Q: The target is an Inovirus Gp2 family protein from the Vibrio orientalis group, with the sequence: MKGVSTKQVWKFKGHFLKVCSGHLGWHPKIIKMFAQQVDLALQSLKSIVAIRFEVFVAEFTKDNAVISYLRRTIVRHLRRSFENLVIGYLWVREQGVGPKQHYHWVLFVDGKRVSKQRLKGMLKELFSRLPFYTLRLTKNGSFLVKNVGDKQFKKLIYRTSYLAKTRTKETCPEGVHDYGVSRLTSSIRER

The starting nanobody, numbered sequentially like the target, is: QVQLQESGGGLVQAGGSLRLSCAASGQTYTINTVGWFRQAPGKEREFVALISRRFGPTYYADSVQGRFTISRDNAETTVYLQMNSLKPEDTAVYYCAATEMVNARSPELYDYWGQGTQVTVSS

The two are predicted to dock like this:
Amino acid sequence: MKGVSTKQVWKFKGHFLKVCSGHLGWHPKIIKMFAQQVDLALQSLKSIVAIRFEVFVAEFTKDNAVISYLRRTIVRHLRRSFENLVIGYLWVREQGVGPKQHYHWVLFVDGKRVSKQRLKGMLKELFSRLPFYTLRLTKNGSFLVKNVGDKQFKKLIYRTSYLAKTRTKETCPEGVHDYGVSRLTSSIRER
Amino acid sequence: QVQLQESGGGLVQAGGSLRLSCAASGQTYTINTVGWFRQAPGKEREFVALISRRFGPTYYADSVQGRFTISRDNAETTVYLQMNSLKPEDTAVYYCAATEMVNARSPELYDYWGQGTQVTVSS
């Protein structure tokens, strides 16, 4: 149970946040890293738009090179239209019941520059051109967050905590250690 | 709920052509990909072609590339599969399928299926 919590409430920067904690618990480290990225972005931005989605791959791969390539491709695609766009993310790898892995994502961008509808449309357009990847947008999975601790921030963290949930014996802590989080720094605050 | 109905199958001589149609009805606004699949006797259902609802690229299985063309009407309620230069090995039941996912190629990623239409290519 190393690095797993069974608490249903998590404290972040003085805010009490509900998290998706089943009887198997959840992994605070992953959610803390993501929440810190959102906080850092909001120190320089008036808002962020975040979306949840899933990515399915054409073939099983042991490593995560395919998702690293996809991340770079998404960033390049967005920045072609929005120069110097602030982008943050969390992805978590899961091996479900099928023979191939899939990835749960949360992606966020500068909300003053990119709307929820525009971000969804850009992802759909990009994925239509990527034969190795299949996209599923999550129903009711978009958020406009203006401040750490506001209603939308709490909803985003709750929905994102599901990605860090310890789910089954087959997806023990090992499934959770395969993740990627953006590495925004304080220097974005000046832009 | 989405309902799909195929039509246009039949018997044709090798080298001939057929055009399959897939009419969609119901809550079609949720659909992002329409695909054609086929299943020959004793074989698994295999991918043939797909088209995205809003975004243009089409994709084909290697075995049909250059011979088959997938398209849609202006109202986006009917999807077509034009099959040219048909070969005996194209003989199968052809299924139209639809999904909310973008760019799905595997049958298990599709939510809605038609009943199928038989295509038989004689030598």

A: All structures and binding outcomes here are computed, not measured.

Q: The first trial changes the binder's asparagine 103 to serine. What happens?

A: The predicted effect is strongly negative. Asn103, in CDR3, hydrogen-bonds to the backbone of the target's Phe127 and Leu130, while its own backbone bonds to Thr134. The variant has no reliable pose, perhaps because serine cannot reproduce the amide's bonds.

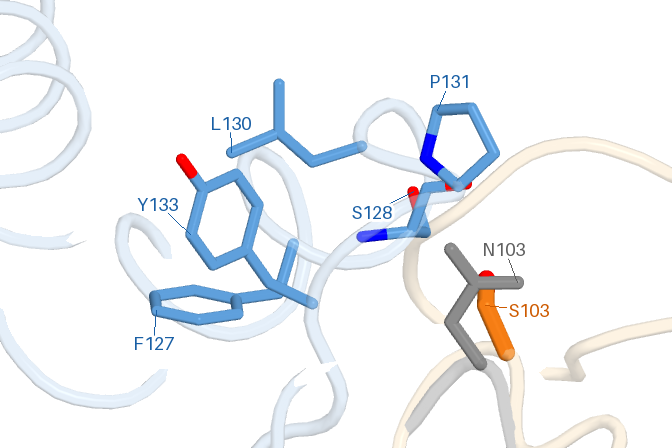
Asparagine 103 to serine near the target's Phe127 and Leu130, with the old side chain gray, the new one orange and target residues blue. Dashes in these pictures mark polar contacts in a single prediction; a bond that most other predictions lack is treated as absent in the text.

Q: What about leucine 109 to isoleucine, also in CDR3?

A: It scores far below the starting design, which remains the template for further mutations. Leu109 rests against the target's Thr134. With isoleucine the placement becomes uncertain, so branching nearer the backbone may fit poorly.

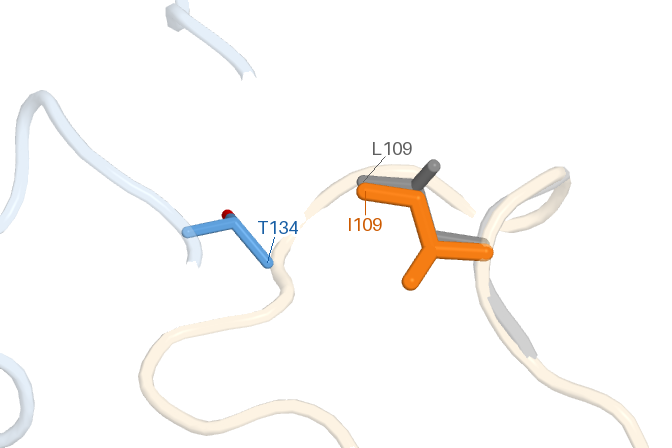
Leucine 109 to isoleucine beside the target's Thr134.

Q: And methionine 101 to asparagine, in the same loop?

A: This is predicted to strengthen binding, and it becomes the template. Met101 lies against the target's Phe56, Thr134 and Arg136. Asn101 gives up Phe56 but adds a hydrogen bond to Arg136, a plausible source of the gain. The binder's Phe55 also picks up contact with the target's Ser128.

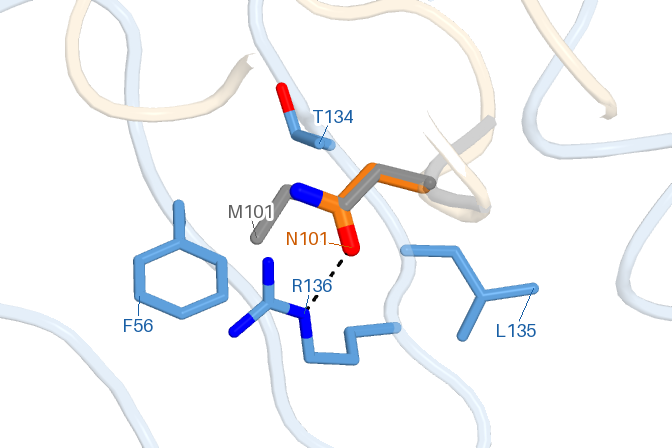
Methionine 101 to asparagine among the target's Phe56, Thr134 and Arg136.

Q: How do tyrosine 59 to histidine, arginine 105 to glutamine, serine 106 to tyrosine and aspartate 111 to glutamate fare together?

A: They rank lower than the template. In CDR2, His59 keeps tyrosine's contact with the target's Pro131 and its bond to the Ser128 backbone, but loses Arg129. In CDR3, Gln105 still bonds to the Pro131 backbone without packing there, and Tyr106 trades a hydrogen bond to the target's Lys100 for packing. Position 111 has no steady contact either way, and the binder's Phe55 loses Ser128. The thinner interface may be responsible, but no single mutation can be blamed.

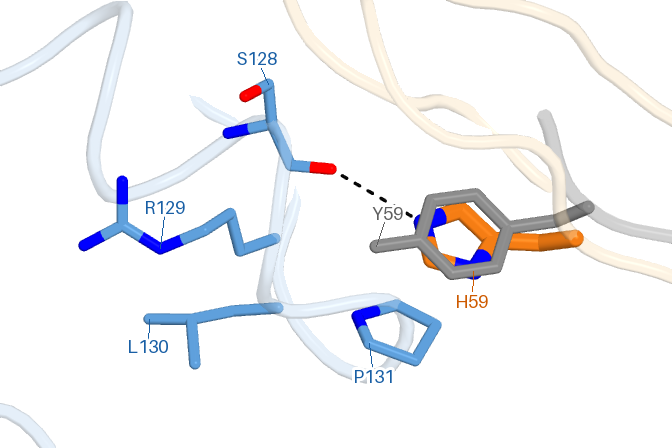
Tyrosine 59 to histidine near the target's Ser128, Arg129 and Pro131.

Q: What does arginine 54 to glutamate do in CDR2?

A: It is predicted to destabilize the complex greatly. Arg54 sits near the target's Lys124, another positive charge, so glutamate looks like a natural partner. Yet no dependable pose emerges, and the contacts do not explain why.

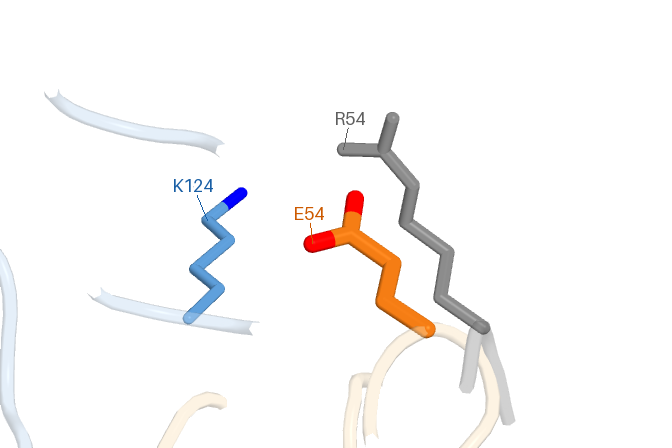
Arginine 54 to glutamate beside the target's Lys124.

Q: And leucine 109 to phenylalanine?

A: That ranks far lower. In this template Leu109 touches both Phe56 and Thr134 of the target. The variant cannot be placed with confidence; the larger ring may not suit its present surroundings.

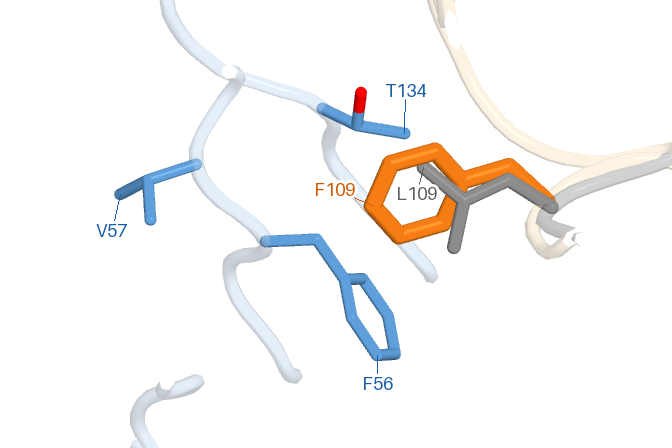
Leucine 109 to phenylalanine near the target's Phe56 and Thr134.

Q: What follows from phenylalanine 55 to glutamate, asparagine 103 to methionine, alanine 104 to methionine and leucine 109 to isoleucine?

A: Predicted binding weakens sharply, leaving no clear pose. Phe55, in CDR2, covers the target's Lys124, Glu125 and Ser128, while Ala104 only grazes Thr134. The set removes that ring and the Asn103 amide, and includes an isoleucine that already fares badly alone, so several causes are possible.

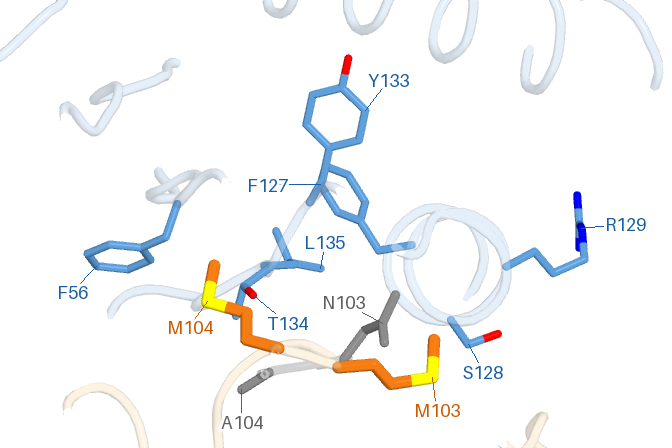
Asparagine 103 to methionine and alanine 104 to methionine near the target's Phe127 and Thr134.

Q: How about asparagine 103 to arginine?

A: The variant scores far below the template and lacks a settled pose. Arginine can donate hydrogen bonds, but is probably too long to meet the target's Phe127 and Leu130 backbone as asparagine does.

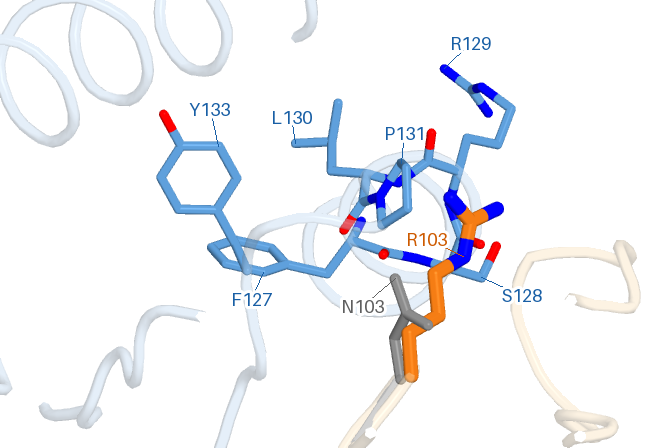
Asparagine 103 to arginine near the target's Phe127, Leu130 and Pro131.

Q: And leucine 109 to valine?

A: The predicted effect is large and negative, with the binder's position uncertain. Valine branches early like isoleucine, and may also fall short of the target's Phe56 and Thr134, which leucine reaches.

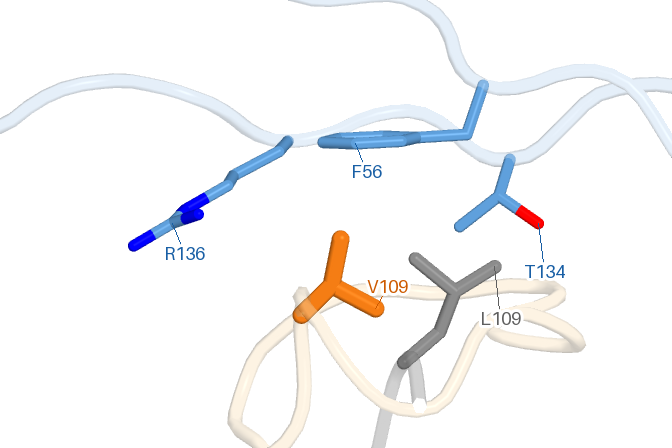
Leucine 109 to valine near the target's Phe56, Thr134 and Arg136.

Q: What comes of tyrosine 59 to glutamate?

A: It is predicted to weaken binding severely. Tyr59 bonds to the target's Ser128 backbone and leans on Arg129 and Pro131. No trustworthy pose remains, suggesting that a negative charge near Arg129 cannot replace a ring that both packs and donates a hydrogen bond.

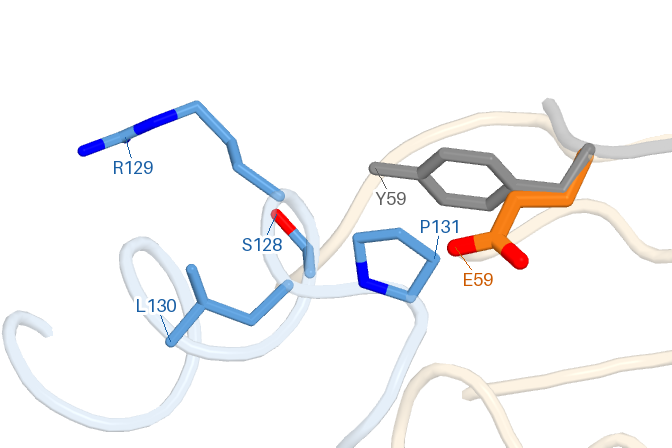
Tyrosine 59 to glutamate near the target's Ser128, Arg129 and Pro131.

Q: What about asparagine 103 to lysine?

A: Lysine ranks far lower, with no convincing pose. With both shorter and longer side chains faring badly, the bonds to the target's Phe127 and Leu130 seem to need asparagine's particular geometry.

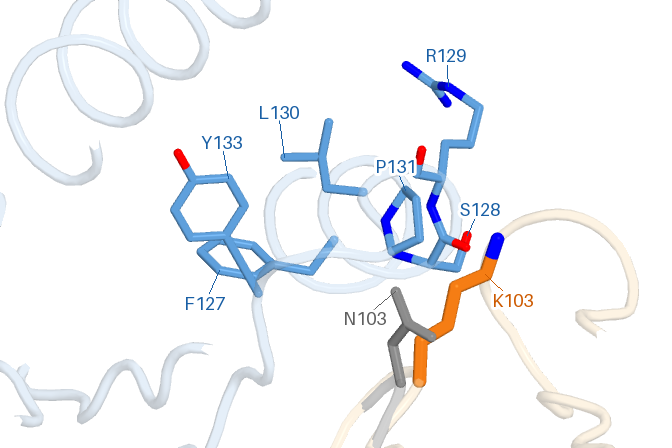
Asparagine 103 to lysine near the target's Phe127 and Leu130.

Q: Next come phenylalanine 55 to valine, valine 102 to serine, alanine 104 to glycine and serine 106 to threonine. What is the result?

A: Together they are predicted to destabilize the complex markedly, and the pose is unresolved. Val102 nestles against the target's Lys124, Phe127, Ser128 and Leu135, pairing backbone to backbone with Leu135. Polar serine there and a smaller residue at 55 probably reduce nonpolar packing. Glycine may also loosen CDR3, and threonine may disturb the bond to the target's Lys100, but these effects cannot be separated.

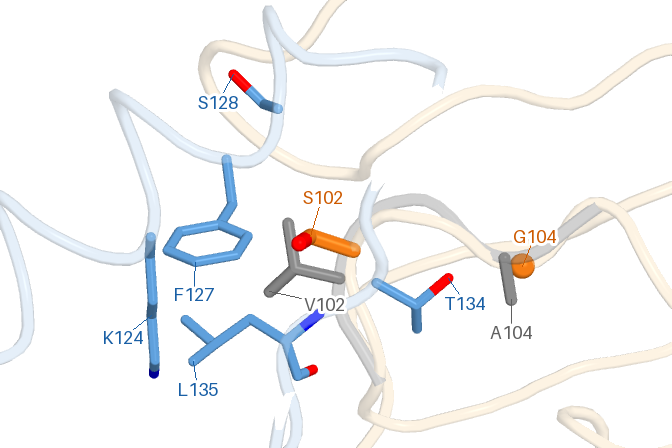
Valine 102 to serine and alanine 104 to glycine near the target's Phe127, Thr134 and Leu135.

Q: And arginine 54 to isoleucine, phenylalanine 55 to leucine, tyrosine 59 to lysine and valine 102 to isoleucine?

A: This set scores far below the template, without a reliable pose. It removes both CDR2 rings that lie along the target's Lys124 to Arg129 helix, and enlarges residue 102 against that same helix. Either could outweigh relieving the like-charge pairing with Lys124.

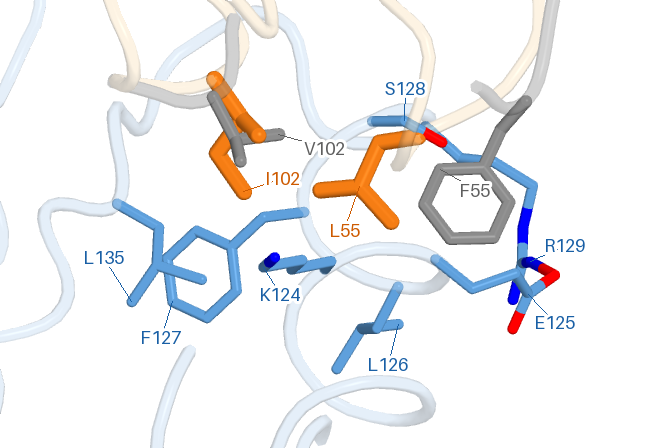
Valine 102 to isoleucine and phenylalanine 55 to leucine near the target's Lys124, Glu125, Ser128 and Leu135.

Q: What about arginine 54 to glutamate, asparagine 101 to leucine, serine 106 to proline and leucine 109 to phenylalanine?

A: The predicted effect is positive, and this becomes the template. Leu101 loses the hydrogen bond to the target's Arg136 but regains Phe56, still touching Thr134 and Arg136. Phe109 packs against Phe56 and leaves Thr134. Glu54 removes the like-charge pairing, though it only brushes the target's Lys124. Pro106 drops the bond to the target's Lys100, and the binder's Arg105 loses its bond to Pro131.

A nonpolar cluster around Phe56, or a loop stiffened by proline, might compensate, but no mutation can take the credit alone. Glu54 and Phe109 each rank far lower singly, so their effects appear to depend on context.

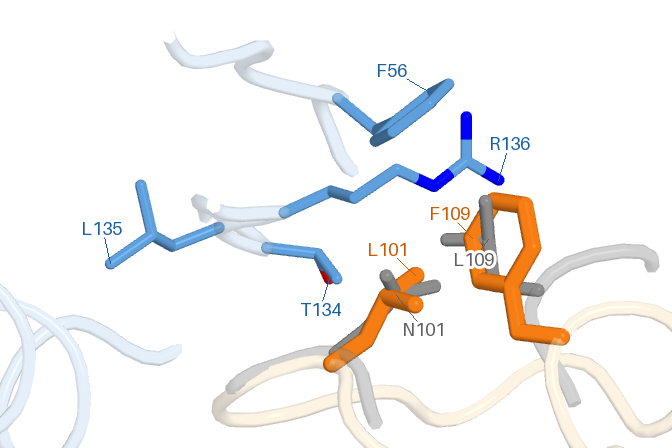
Asparagine 101 to leucine and leucine 109 to phenylalanine near the target's Phe56, Thr134 and Arg136.

Q: How does asparagine 103 to arginine fare on this template?

A: Again it ranks far lower, with no clear pose. Asn103 makes the same bonds to the target's Phe127, Leu130 and Thr134 here, and apparently matters just as much.

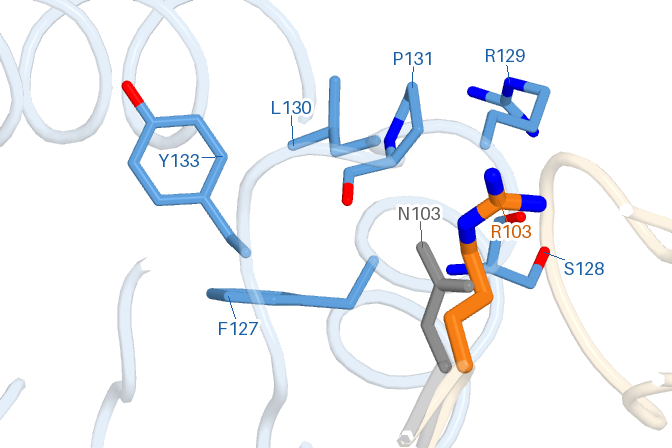
Asparagine 103 to arginine beside the target's Phe127, Ser128 and Leu130.

Q: And arginine 53 to tryptophan, in CDR2?

A: This is predicted to stabilize the complex, and it is kept. Neither residue touches the target steadily, so direct contacts do not explain the gain. An effect on loop shape or overall charge is possible.

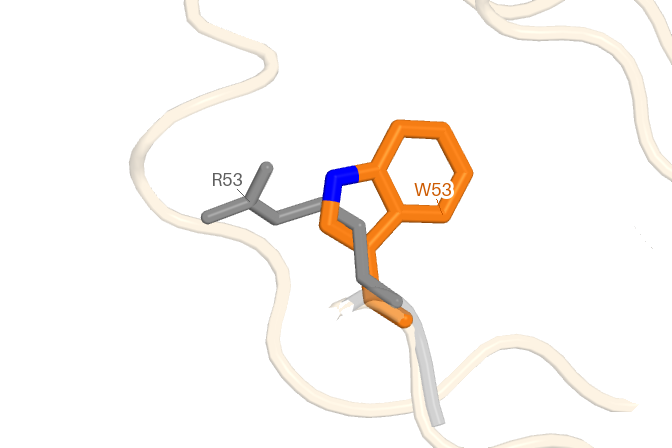
Arginine 53 to tryptophan, with no target residue close enough to be drawn.

Q: Which design ranks highest overall?

A: The one carrying Trp53, Glu54, Leu101, Pro106 and Phe109, which scores far above the start. In its confidently predicted interface, Glu54 forms a salt bridge with the target's Lys124, and Phe109 touches both Phe56 and Thr134.

Its sequence is: QVQLQESGGGLVQAGGSLRLSCAASGQTYTINTVGWFRQAPGKEREFVALISWEFGPTYYADSVQGRFTISRDNAETTVYLQMNSLKPEDTAVYYCAATELVNARPPEFYDYWGQGTQVTVSS

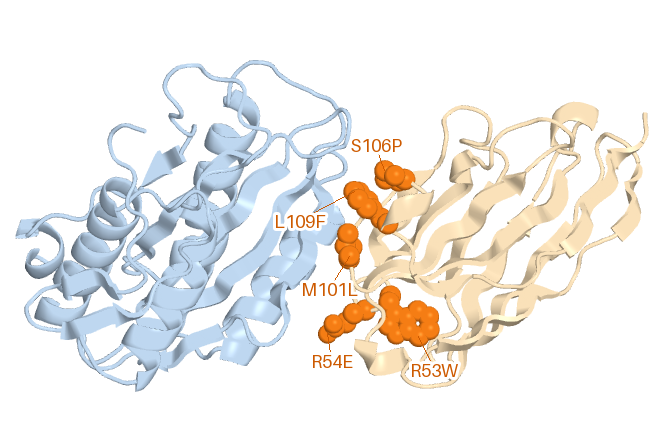
The whole final complex, with the target pale blue, the binder pale orange and side chains that differ from the start as orange spheres.

Q: What does this target want from a binder?

A: The predictions favor a CDR3 anchored by Asn103, whose compact amide bonds to the target's Phe127 and Leu130 backbone, and by the small, nonpolar Val102, paired with Leu135. In CDR2, they favor Phe55 and Tyr59 along the target's helix, with Pro57 against Ser128, although 55 and 102 are changed only in groups and 57 is untested.

Position 101 accepts either an amide that bonds to the target's Arg136 or a nonpolar side chain that reaches Phe56. Phe109 and Glu54 are favored only in combination, alongside Leu101 and Pro106, while Trp53 helps without steady target contact. The predictions argue against replacing Asn103, putting glutamate at 59, or using isoleucine or valine at 109.